Greasy patches, arginines and open backbone: an antibody Fv against a toxin-binding domain

The site in this talk poses a mixed chemical problem. Greasy side chains (leucine, isoleucine, valine, methionine, proline) lie among positively charged arginines, and stretches of backbone remain open to hydrogen bonding. A binder must bury the first, balance the second and satisfy the third. The target was the antitoxin Xre/MbcA/ParS-like toxin-binding domain-containing protein from Gammaproteobacteria. All the structures were modelled, and every verdict rests on predicted interface scores, not on affinities measured at the bench.

Target: MIKLPEELKDLSNSYLGESAWNRFVSNLYSCNATTDELCNIGIPKDMAKAIICKVGPVEHSRRWLGTNIPALSNYKPMEILKNYQDGERVIRAVLMRMP
Starting Fv, VH then VL: VH: EVQLVQSGAEVKKPGASVKVSCKASGYTFTDFFIYWVRQAPGQGLEWIGEIFPGVGKANFNEKFKSRATLTVDTSTSTAYLELSSLRSEDTAVYYCARSDRNSYWGQGTLVTVSS VL: DIQMTQSPSSLSASVGDRVTITCKASQNIFSLLAWFQQKPGKAPKGLIYSASNLESGVPSRFSGSGSGTDFTLTISSLQPEDFATYYCQQYIDLDWTFGQGTKVEIK

Folding the sequences together gives this model.
Amino acid sequence: MIKLPEELKDLSNSYLGESAWNRFVSNLYSCNATTDELCNIGIPKDMAKAIICKVGPVEHSRRWLGTNIPALSNYKPMEILKNYQDGERVIRAVLMRMP
Amino acid sequence: EVQLVQSGAEVKKPGASVKVSCKASGYTFTDFFIYWVRQAPGQGLEWIGEIFPGVGKANFNEKFKSRATLTVDTSTSTAYLELSSLRSEDTAVYYCARSDRNSYWGQGTLVTVSS
Amino acid sequence: DIQMTQSPSSLSASVGDRVTITCKASQNIFSLLAWFQQKPGKAPKGLIYSASNLESGVPSRFSGSGSGTDFTLTISSLQPEDFATYYCQQYIDLDWTFGQGTKVEIK
């Protein structure tokens, strides 16, 4: 795992912690999401549910994961999850901050 | 039923500060962000920032970062926006909102800044 | 900042008309766009998230489409209660921005 890029440190520091993340995910429970396709590409189930509920159906979510995202300083979400230390907390932070 | 009830209208002079309250009910206050948005008369919407009451962390639109403060009181389920160094351009209706698949908005608080 | 430009700025239409409002982003926002309705003297109300997903309780005459930079809100059969101003909002960036609004007036 590579050190987190400087551009992503503020977002990483805005992460609210695992307790807040778990409560956030539990409040998505009313979101009736099928997570299998994202789990098959290595996304944890709790995160896969959050992505589908916030970004959109699996087709939109796969595109989002593979595309440079401005909120992520134009890094790809999948690149962040696979390559960088603290990548999971960065993705959790951005998902929690989506309206 | 989710409800956000805001404090009443304010009239302020340039250079003063204002503090708007937003009392939440009908849901677990600590589980969701509260967003703050404003709307100048005859204008569109402008995002100010957000706060997560469960942790008390706030994030801001860069435009407001130096002048805005967001706080919460979890014992009263109330969020606060404080905006300092007011100018005439800050005249607007200020809204709090909570979003999660459905959006819930306060009724708005008119802040008028005039000499 | 990502600029959101709506057109038209205003329109007049009759009950039953099909109304189309467009929103253009200054850069690719994928499908991370929301639509809001605001009636005079009232707070905004969410209509659509992720470009095309209706919020719960929103009438099916409202629909959203588009991705990338060009987005459309459509009201398939305008009703008297639909006169309002409509706003788009991008949330691909952390600093969210809104369109300037489109005012829909009933003839």

Residues are numbered sequentially along each chain. In the starting model, VH Asp31 and Glu50 formed salt bridges with target Arg23 and Arg97, while VL Ile92 and its neighbors covered target Ile69 and Pro70. Mutations were tried in turn, each on the best design so far.

1. The first mutation was I92F in VL, in CDR-L3. Predicted affinity decreased, so the start was kept. Ile92 had packed on target Ile69 and Pro70 and shared a backbone-to-backbone hydrogen bond with Ala71. Phe92 kept the packing but lost that bond, perhaps because the larger ring fitted less well.

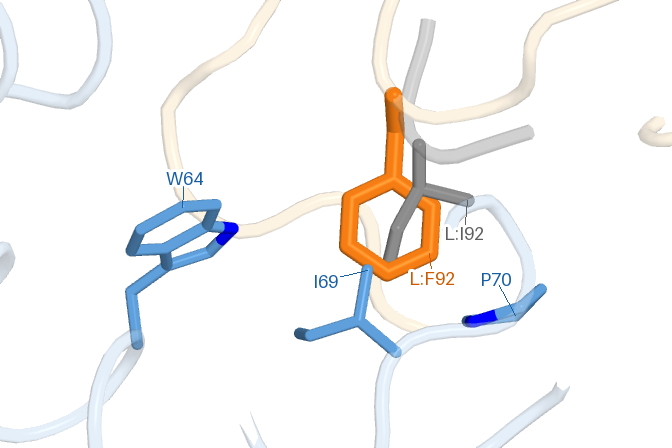
In this close-up of VL I92F, the old side chain is gray, the new one orange, and the target's Trp64, Ile69 and Pro70 blue. Throughout, dashed lines are the polar contacts of just the one model drawn; the discussion ignores those that don't recur across predictions.

2. Next came the double mutant VH N59Q/VL Q89L, in CDR-H2 and CDR-L3. It scored below the start, which stayed in place. Gln59 still packed on target Arg97, as Asn59 had, and Leu89 gave up only a marginal touch on Pro99. These contacts don't explain the drop, and the two mutations can't be separated.

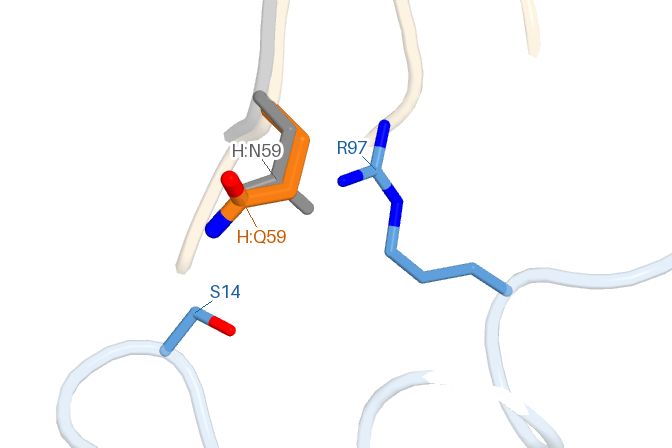
Close-up of VH N59Q, with target Ser14 and Arg97.

3. Another pair followed, VH F52Y/VL N53Y, in CDR-H2 and CDR-L2. Predicted binding was stronger, and both mutations were carried forward. Tyr52 packed on target Leu16 and Ala20 just as Phe52 had; Tyr53 reached Pro57, where Asn53 had no lasting contact. The added aromatic surface may have helped, but the pair shares the credit.

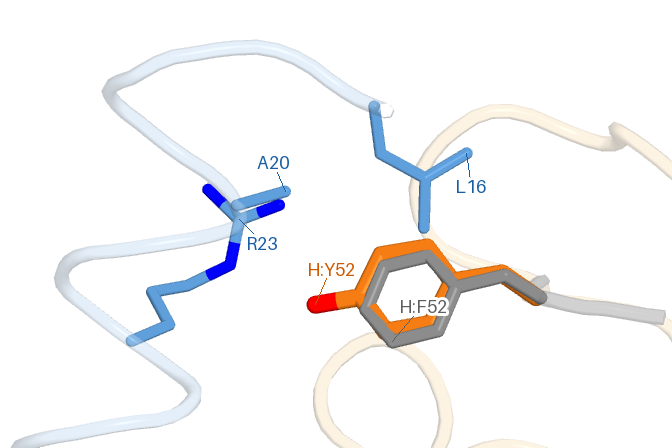
Close-up of VH F52Y, with target Leu16, Ala20 and Arg23.

4. In CDR-H1, VH Y35Q swapped an aromatic side chain for a polar one. The modelled interaction got weaker, and the mutation was dropped. Tyr35 had no lasting target contact in the best design so far, and Gln35 only grazed Arg97. The losses were nearby: Tyr52 left Ala20, Lys57 left Leu16 and Asn59 left Arg97. Tyr35 may have mattered mainly as support for its neighbors.

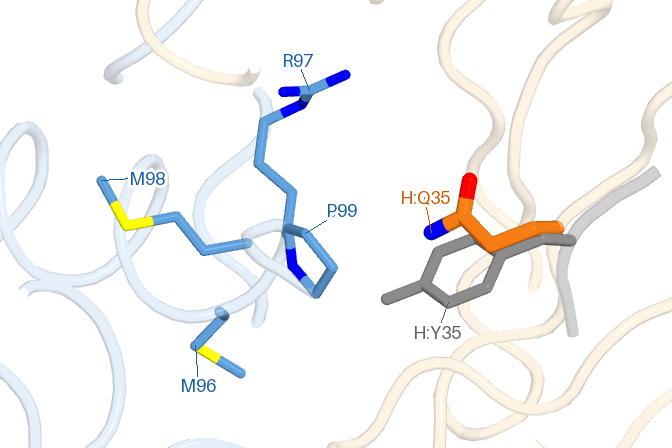
Close-up of VH Y35Q, with target Met96, Arg97, Met98 and Pro99.

5. VH R101W put a large aromatic into CDR-H3. Predicted affinity decreased sharply, and Arg101 was kept. That arginine had no steady contact, whereas Trp101 packed on target Pro99, so the contact list alone would have suggested a gain. The bulk of tryptophan may have cost more than its new contact returned.

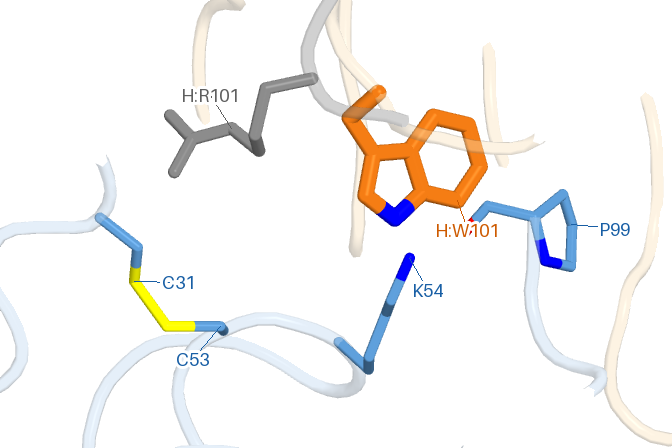
Close-up of VH R101W, with target Cys31, Cys53, Lys54 and Pro99.

6. VH F33V, in CDR-H1, replaced a ring with a small greasy side chain. This mutant scored above the best design so far and took its place. Phe33 had packed on target Leu16, Met96 and Arg97; Val33 kept only Arg97. The whole pose shifted, though, bringing Asp31 onto Ala20, Phe32 onto Arg23 and Tyr52 onto Ser14. Less bulk at position 33 probably allowed this new arrangement.

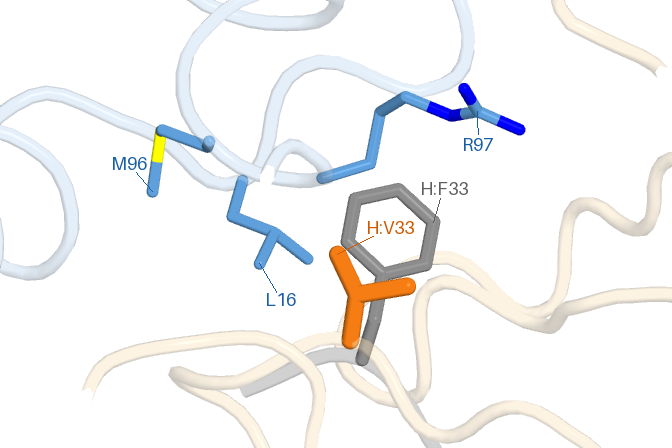
Close-up of VH F33V, the old binder laid onto the new pose, with target Leu16, Met96 and Arg97.

7. VL Y53V returned to CDR-L2. Predicted affinity was essentially unchanged, and Tyr53 stayed. In the shifted pose that tyrosine packed on target Cys31 and Cys53, while Val53 held nothing steadily. Its contacts apparently contributed little to the score, which leaves open how much N53Y had added earlier.

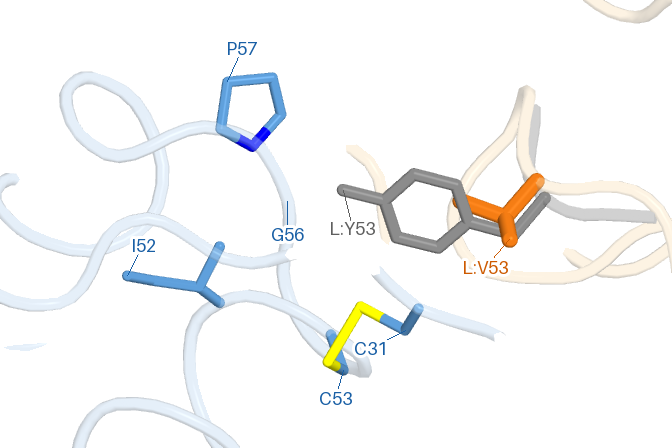
Close-up of VL Y53V, with target Cys31, Ile52, Cys53, Gly56 and Pro57.

8. VL L32F enlarged a greasy residue in CDR-L1. Predicted binding was far weaker, and Leu32 was retained. Phe32 kept the contacts with target Val55 and Met98 and even added Trp64. Elsewhere, VH Tyr52 lost its hold on Ala93, and VL Tyr91 lost its hydrogen bond to the backbone of Lys54. The ring was probably too large for this spot.

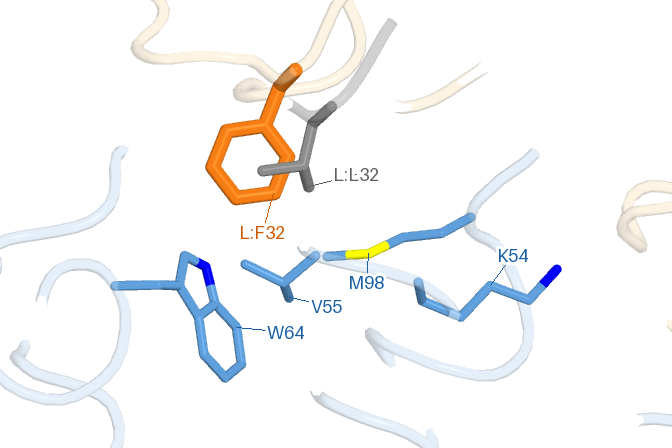
Close-up of VL L32F, with target Lys54, Val55, Trp64 and Met98.

9. With VL D93L, in CDR-L3, a negative charge gave way to a greasy side chain. The mutant scored below the best design so far and was set aside. Both residues packed on target Pro70, but the hydrogen bond from the backbone of residue 93 to Arg97 disappeared. Losing a negative charge near that arginine is a plausible further cost.

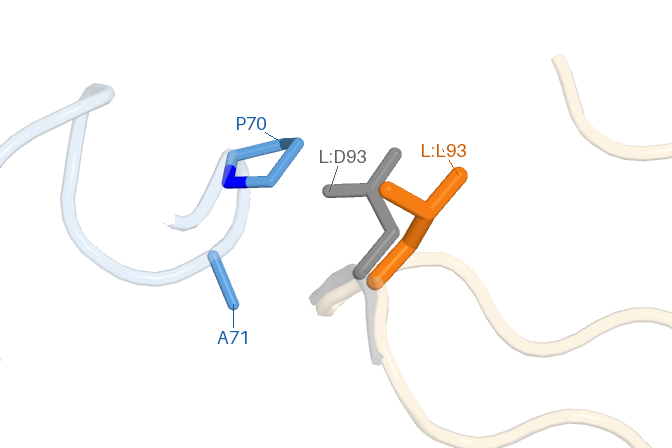
Close-up of VL D93L, with target Pro70 and Ala71.

10. VH Y52V tested the CDR-H2 tyrosine. The modelled interaction got much weaker, so Tyr52 remained. It had packed on target Ser14, Leu16, Ala93 and Arg97, with a side-chain hydrogen bond to the backbone of Ala93. Val52 kept only Ser14 and Leu16. Valine has neither the ring nor the hydroxyl, which likely explains much of the loss.

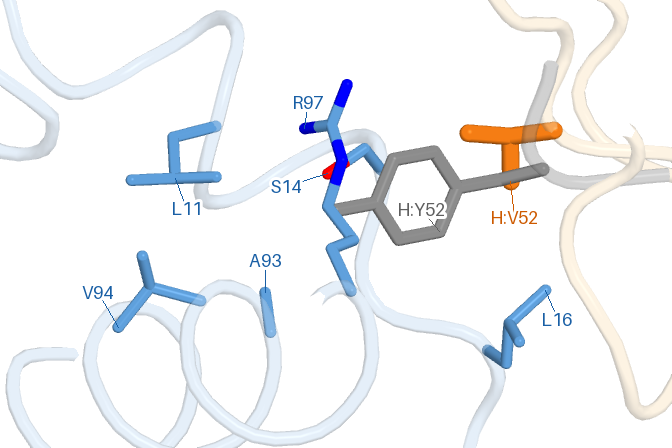
Close-up of VH Y52V, with target Leu11, Ser14, Leu16, Ala93, Val94 and Arg97.

11. Two CDR-L3 mutations came together in VL Y91N/D93Q. Predicted affinity decreased greatly, and neither was kept. Tyr91 had packed on target Met98 and Pro99 and bonded to the backbone of Lys54; Asn91 kept only Pro99. Gln93 merely grazed its surroundings and lost the backbone hydrogen bond to Arg97. Lost aromatic surface and lost charge may both have counted, in unknown shares.

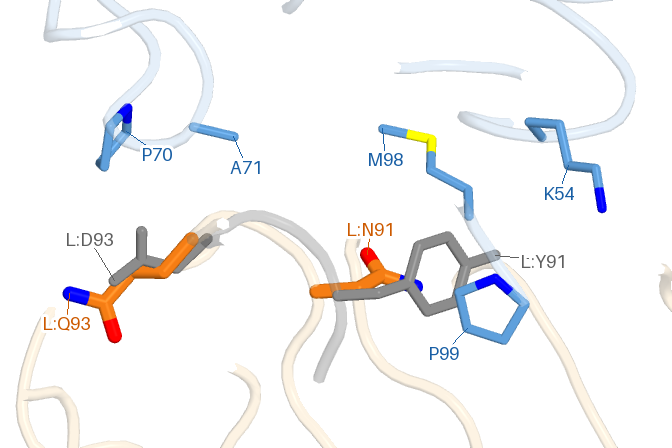
Close-up of VL Y91N/D93Q, with target Lys54, Pro70, Ala71, Met98 and Pro99.

12. VL F30P/I92P placed prolines in CDR-L1 and CDR-L3. It scored far below the best design so far, which was left unchanged. Phe30 had packed on target Arg63, Trp64 and Thr67, but Pro30 kept only Thr67. Pro92 held the backbone bond with Ala71 yet lost its packing on Ile69 and Pro70. Lost greasy contact is a likely cause, though the two positions can't be told apart.

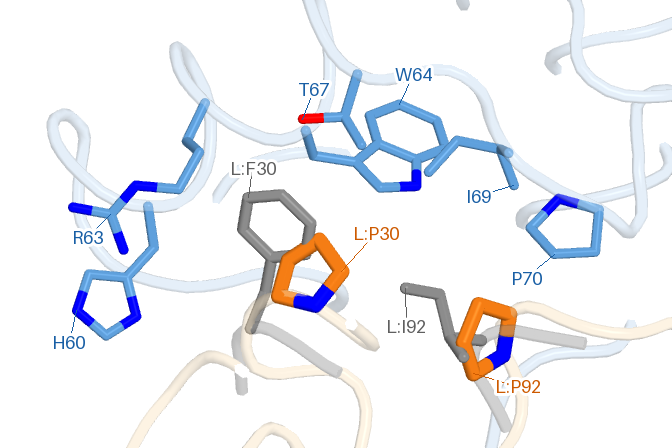
Close-up of VL I92P/F30P, with target His60, Arg63, Trp64, Thr67, Ile69 and Pro70.

13. VH F32Y added a hydroxyl in CDR-H1. Predicted affinity stayed about level, and Phe32 was kept. Tyr32 still packed on target Arg23 and gained a hydrogen bond to Asn27, while VH Tyr52 lost its contacts with Ala93. The gain and the loss may have offset each other.

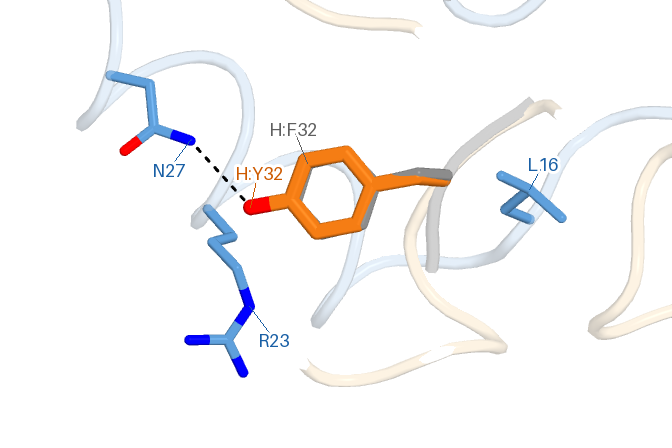
Close-up of VH F32Y, with target Leu16, Arg23 and Asn27.

14. VH Y52I tried a larger greasy side chain than valine in CDR-H2. Again, predicted binding was far weaker, and Tyr52 held its place. Ile52 packed on target Ser14 and Leu16 but lost Ala93 and Arg97, as Val52 had. Extra greasy bulk evidently didn't replace a polar aromatic in the model.

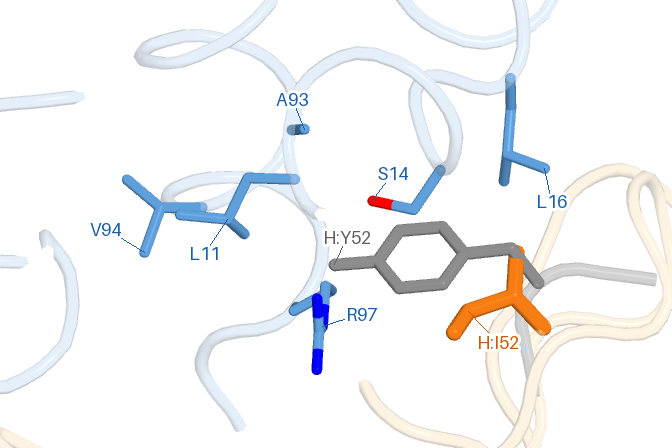
Close-up of VH Y52I, with target Leu11, Ser14, Leu16, Ala93, Val94 and Arg97.

15. VL F30I, in CDR-L1, exchanged a ring for a branched greasy side chain. Predicted affinity increased, and Ile30 was carried forward. It kept Phe30's packing on target Arg63, Trp64 and Thr67 and added His60. Next to it, Ser31 gained a side-chain hydrogen bond to the backbone of Val55. The smaller, still greasy residue probably suited this surface better.

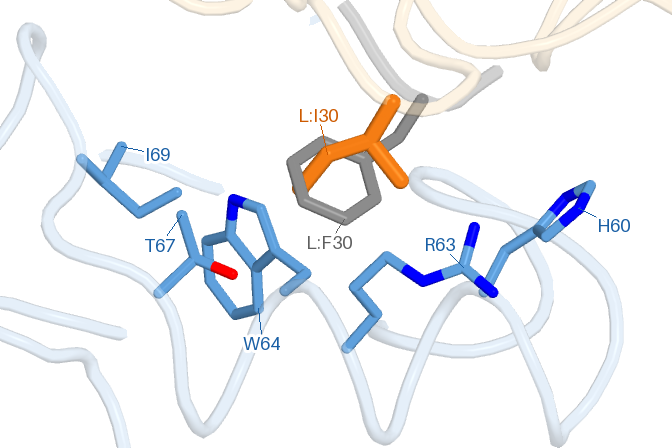
Close-up of VL F30I, with target His60, Arg63, Trp64, Thr67 and Ile69.

16. VH F32Y/N59S brought the CDR-H1 tyrosine back, now with a shorter polar residue in CDR-H2. The score barely moved, and the best design so far stood. Tyr32 again packed on target Arg23 and bonded to Asn27; Ser59 lost only a faint touch on Ser14. Tyr52 gave up Ala93 and Arg97, so gains and losses may have balanced once more.

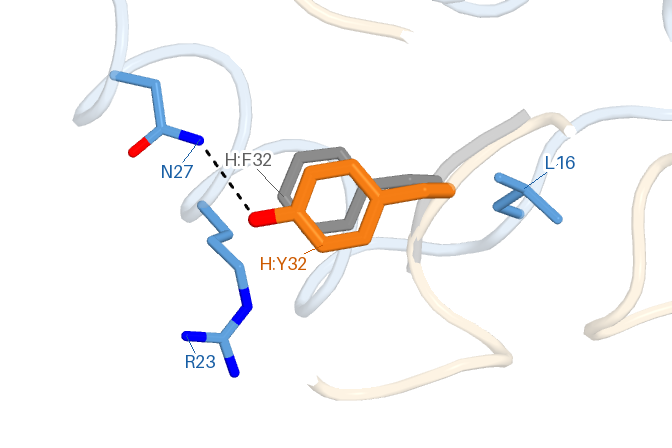
Close-up of VH F32Y, with target Leu16, Arg23 and Asn27.

17. VL D93L was tested again, now beside Ile30. The modelled interaction got weaker, as before, and Asp93 was kept. This time Leu93 retained both the packing on target Pro70 and the backbone hydrogen bond to Arg97. That makes the missing negative charge the more likely reason.

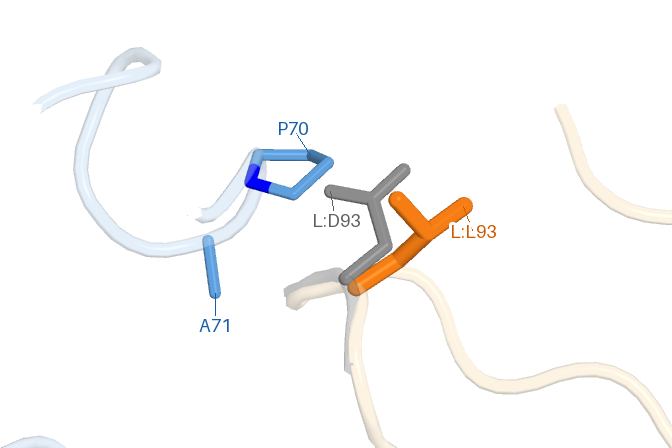
Close-up of VL D93L, with target Pro70 and Ala71.

18. VH T28N changed one polar residue for another at the edge of CDR-H1. Predicted affinity was about the same, so Thr28 stayed. Asn28 packed on target Arg23, which Thr28 had only grazed. An uncharged side chain may have little to offer an arginine already paired with VH Asp31.

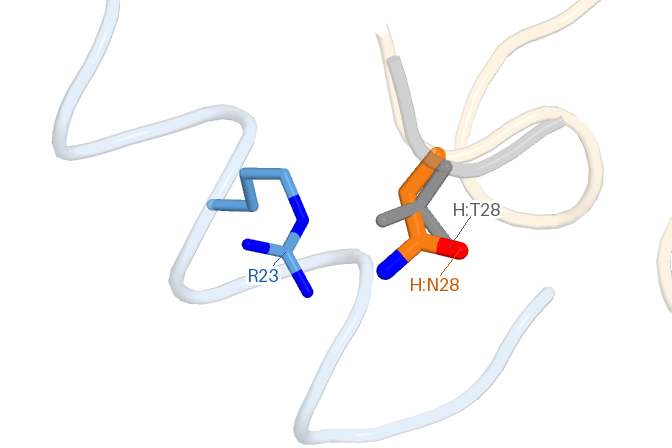
Close-up of VH T28N, with target Arg23.

The best design overall was therefore the mutant from paragraph 15, carrying F33V/F52Y in VH and N53Y/F30I in VL. Its predicted affinity was far above the start's.

Final Fv, VH then VL: VH: EVQLVQSGAEVKKPGASVKVSCKASGYTFTDFVIYWVRQAPGQGLEWIGEIYPGVGKANFNEKFKSRATLTVDTSTSTAYLELSSLRSEDTAVYYCARSDRNSYWGQGTLVTVSS VL: DIQMTQSPSSLSASVGDRVTITCKASQNIISLLAWFQQKPGKAPKGLIYSASYLESGVPSRFSGSGSGTDFTLTISSLQPEDFATYYCQQYIDLDWTFGQGTKVEIK

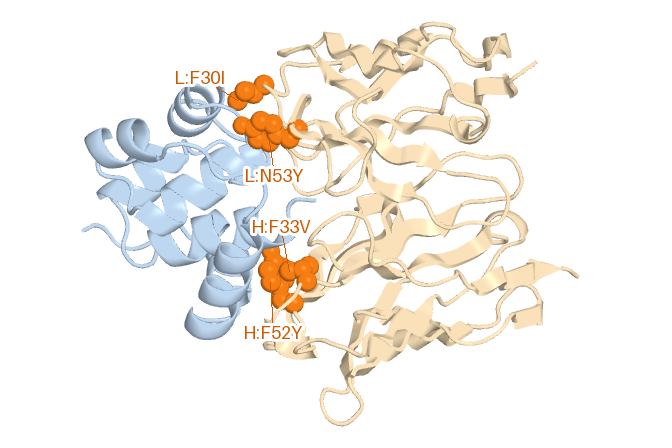
The whole final complex, with the target pale blue, the binder pale orange, and the side chains that differ from the start shown as orange spheres.

What does this target want from a binder? The predictions favor tyrosine at VH 52, where valine and isoleucine both failed badly; its contact with target Ala93 can't be the whole reason, since F32Y lost it at no net cost. They favor a small greasy residue at VH 33, and in VL isoleucine at 30 and leucine at 32. Isoleucine also looks best at VL 92, though proline was tried there only alongside another change. Acidic residues suit the arginines: Asp93 in VL was supported by two separate leucine tests, while VH Asp31 and Glu50 face Arg23 and Arg97 but were never varied. VL Tyr91 probably matters, but it was changed only together with Asp93. VH 28 and 32 tolerated their substitutions, as did VL 53. The predictions advise against extra aromatic bulk at VL 32, VL 92 and VH 101, and against glutamine at VH 35. A new contact alone is no promise of a better score.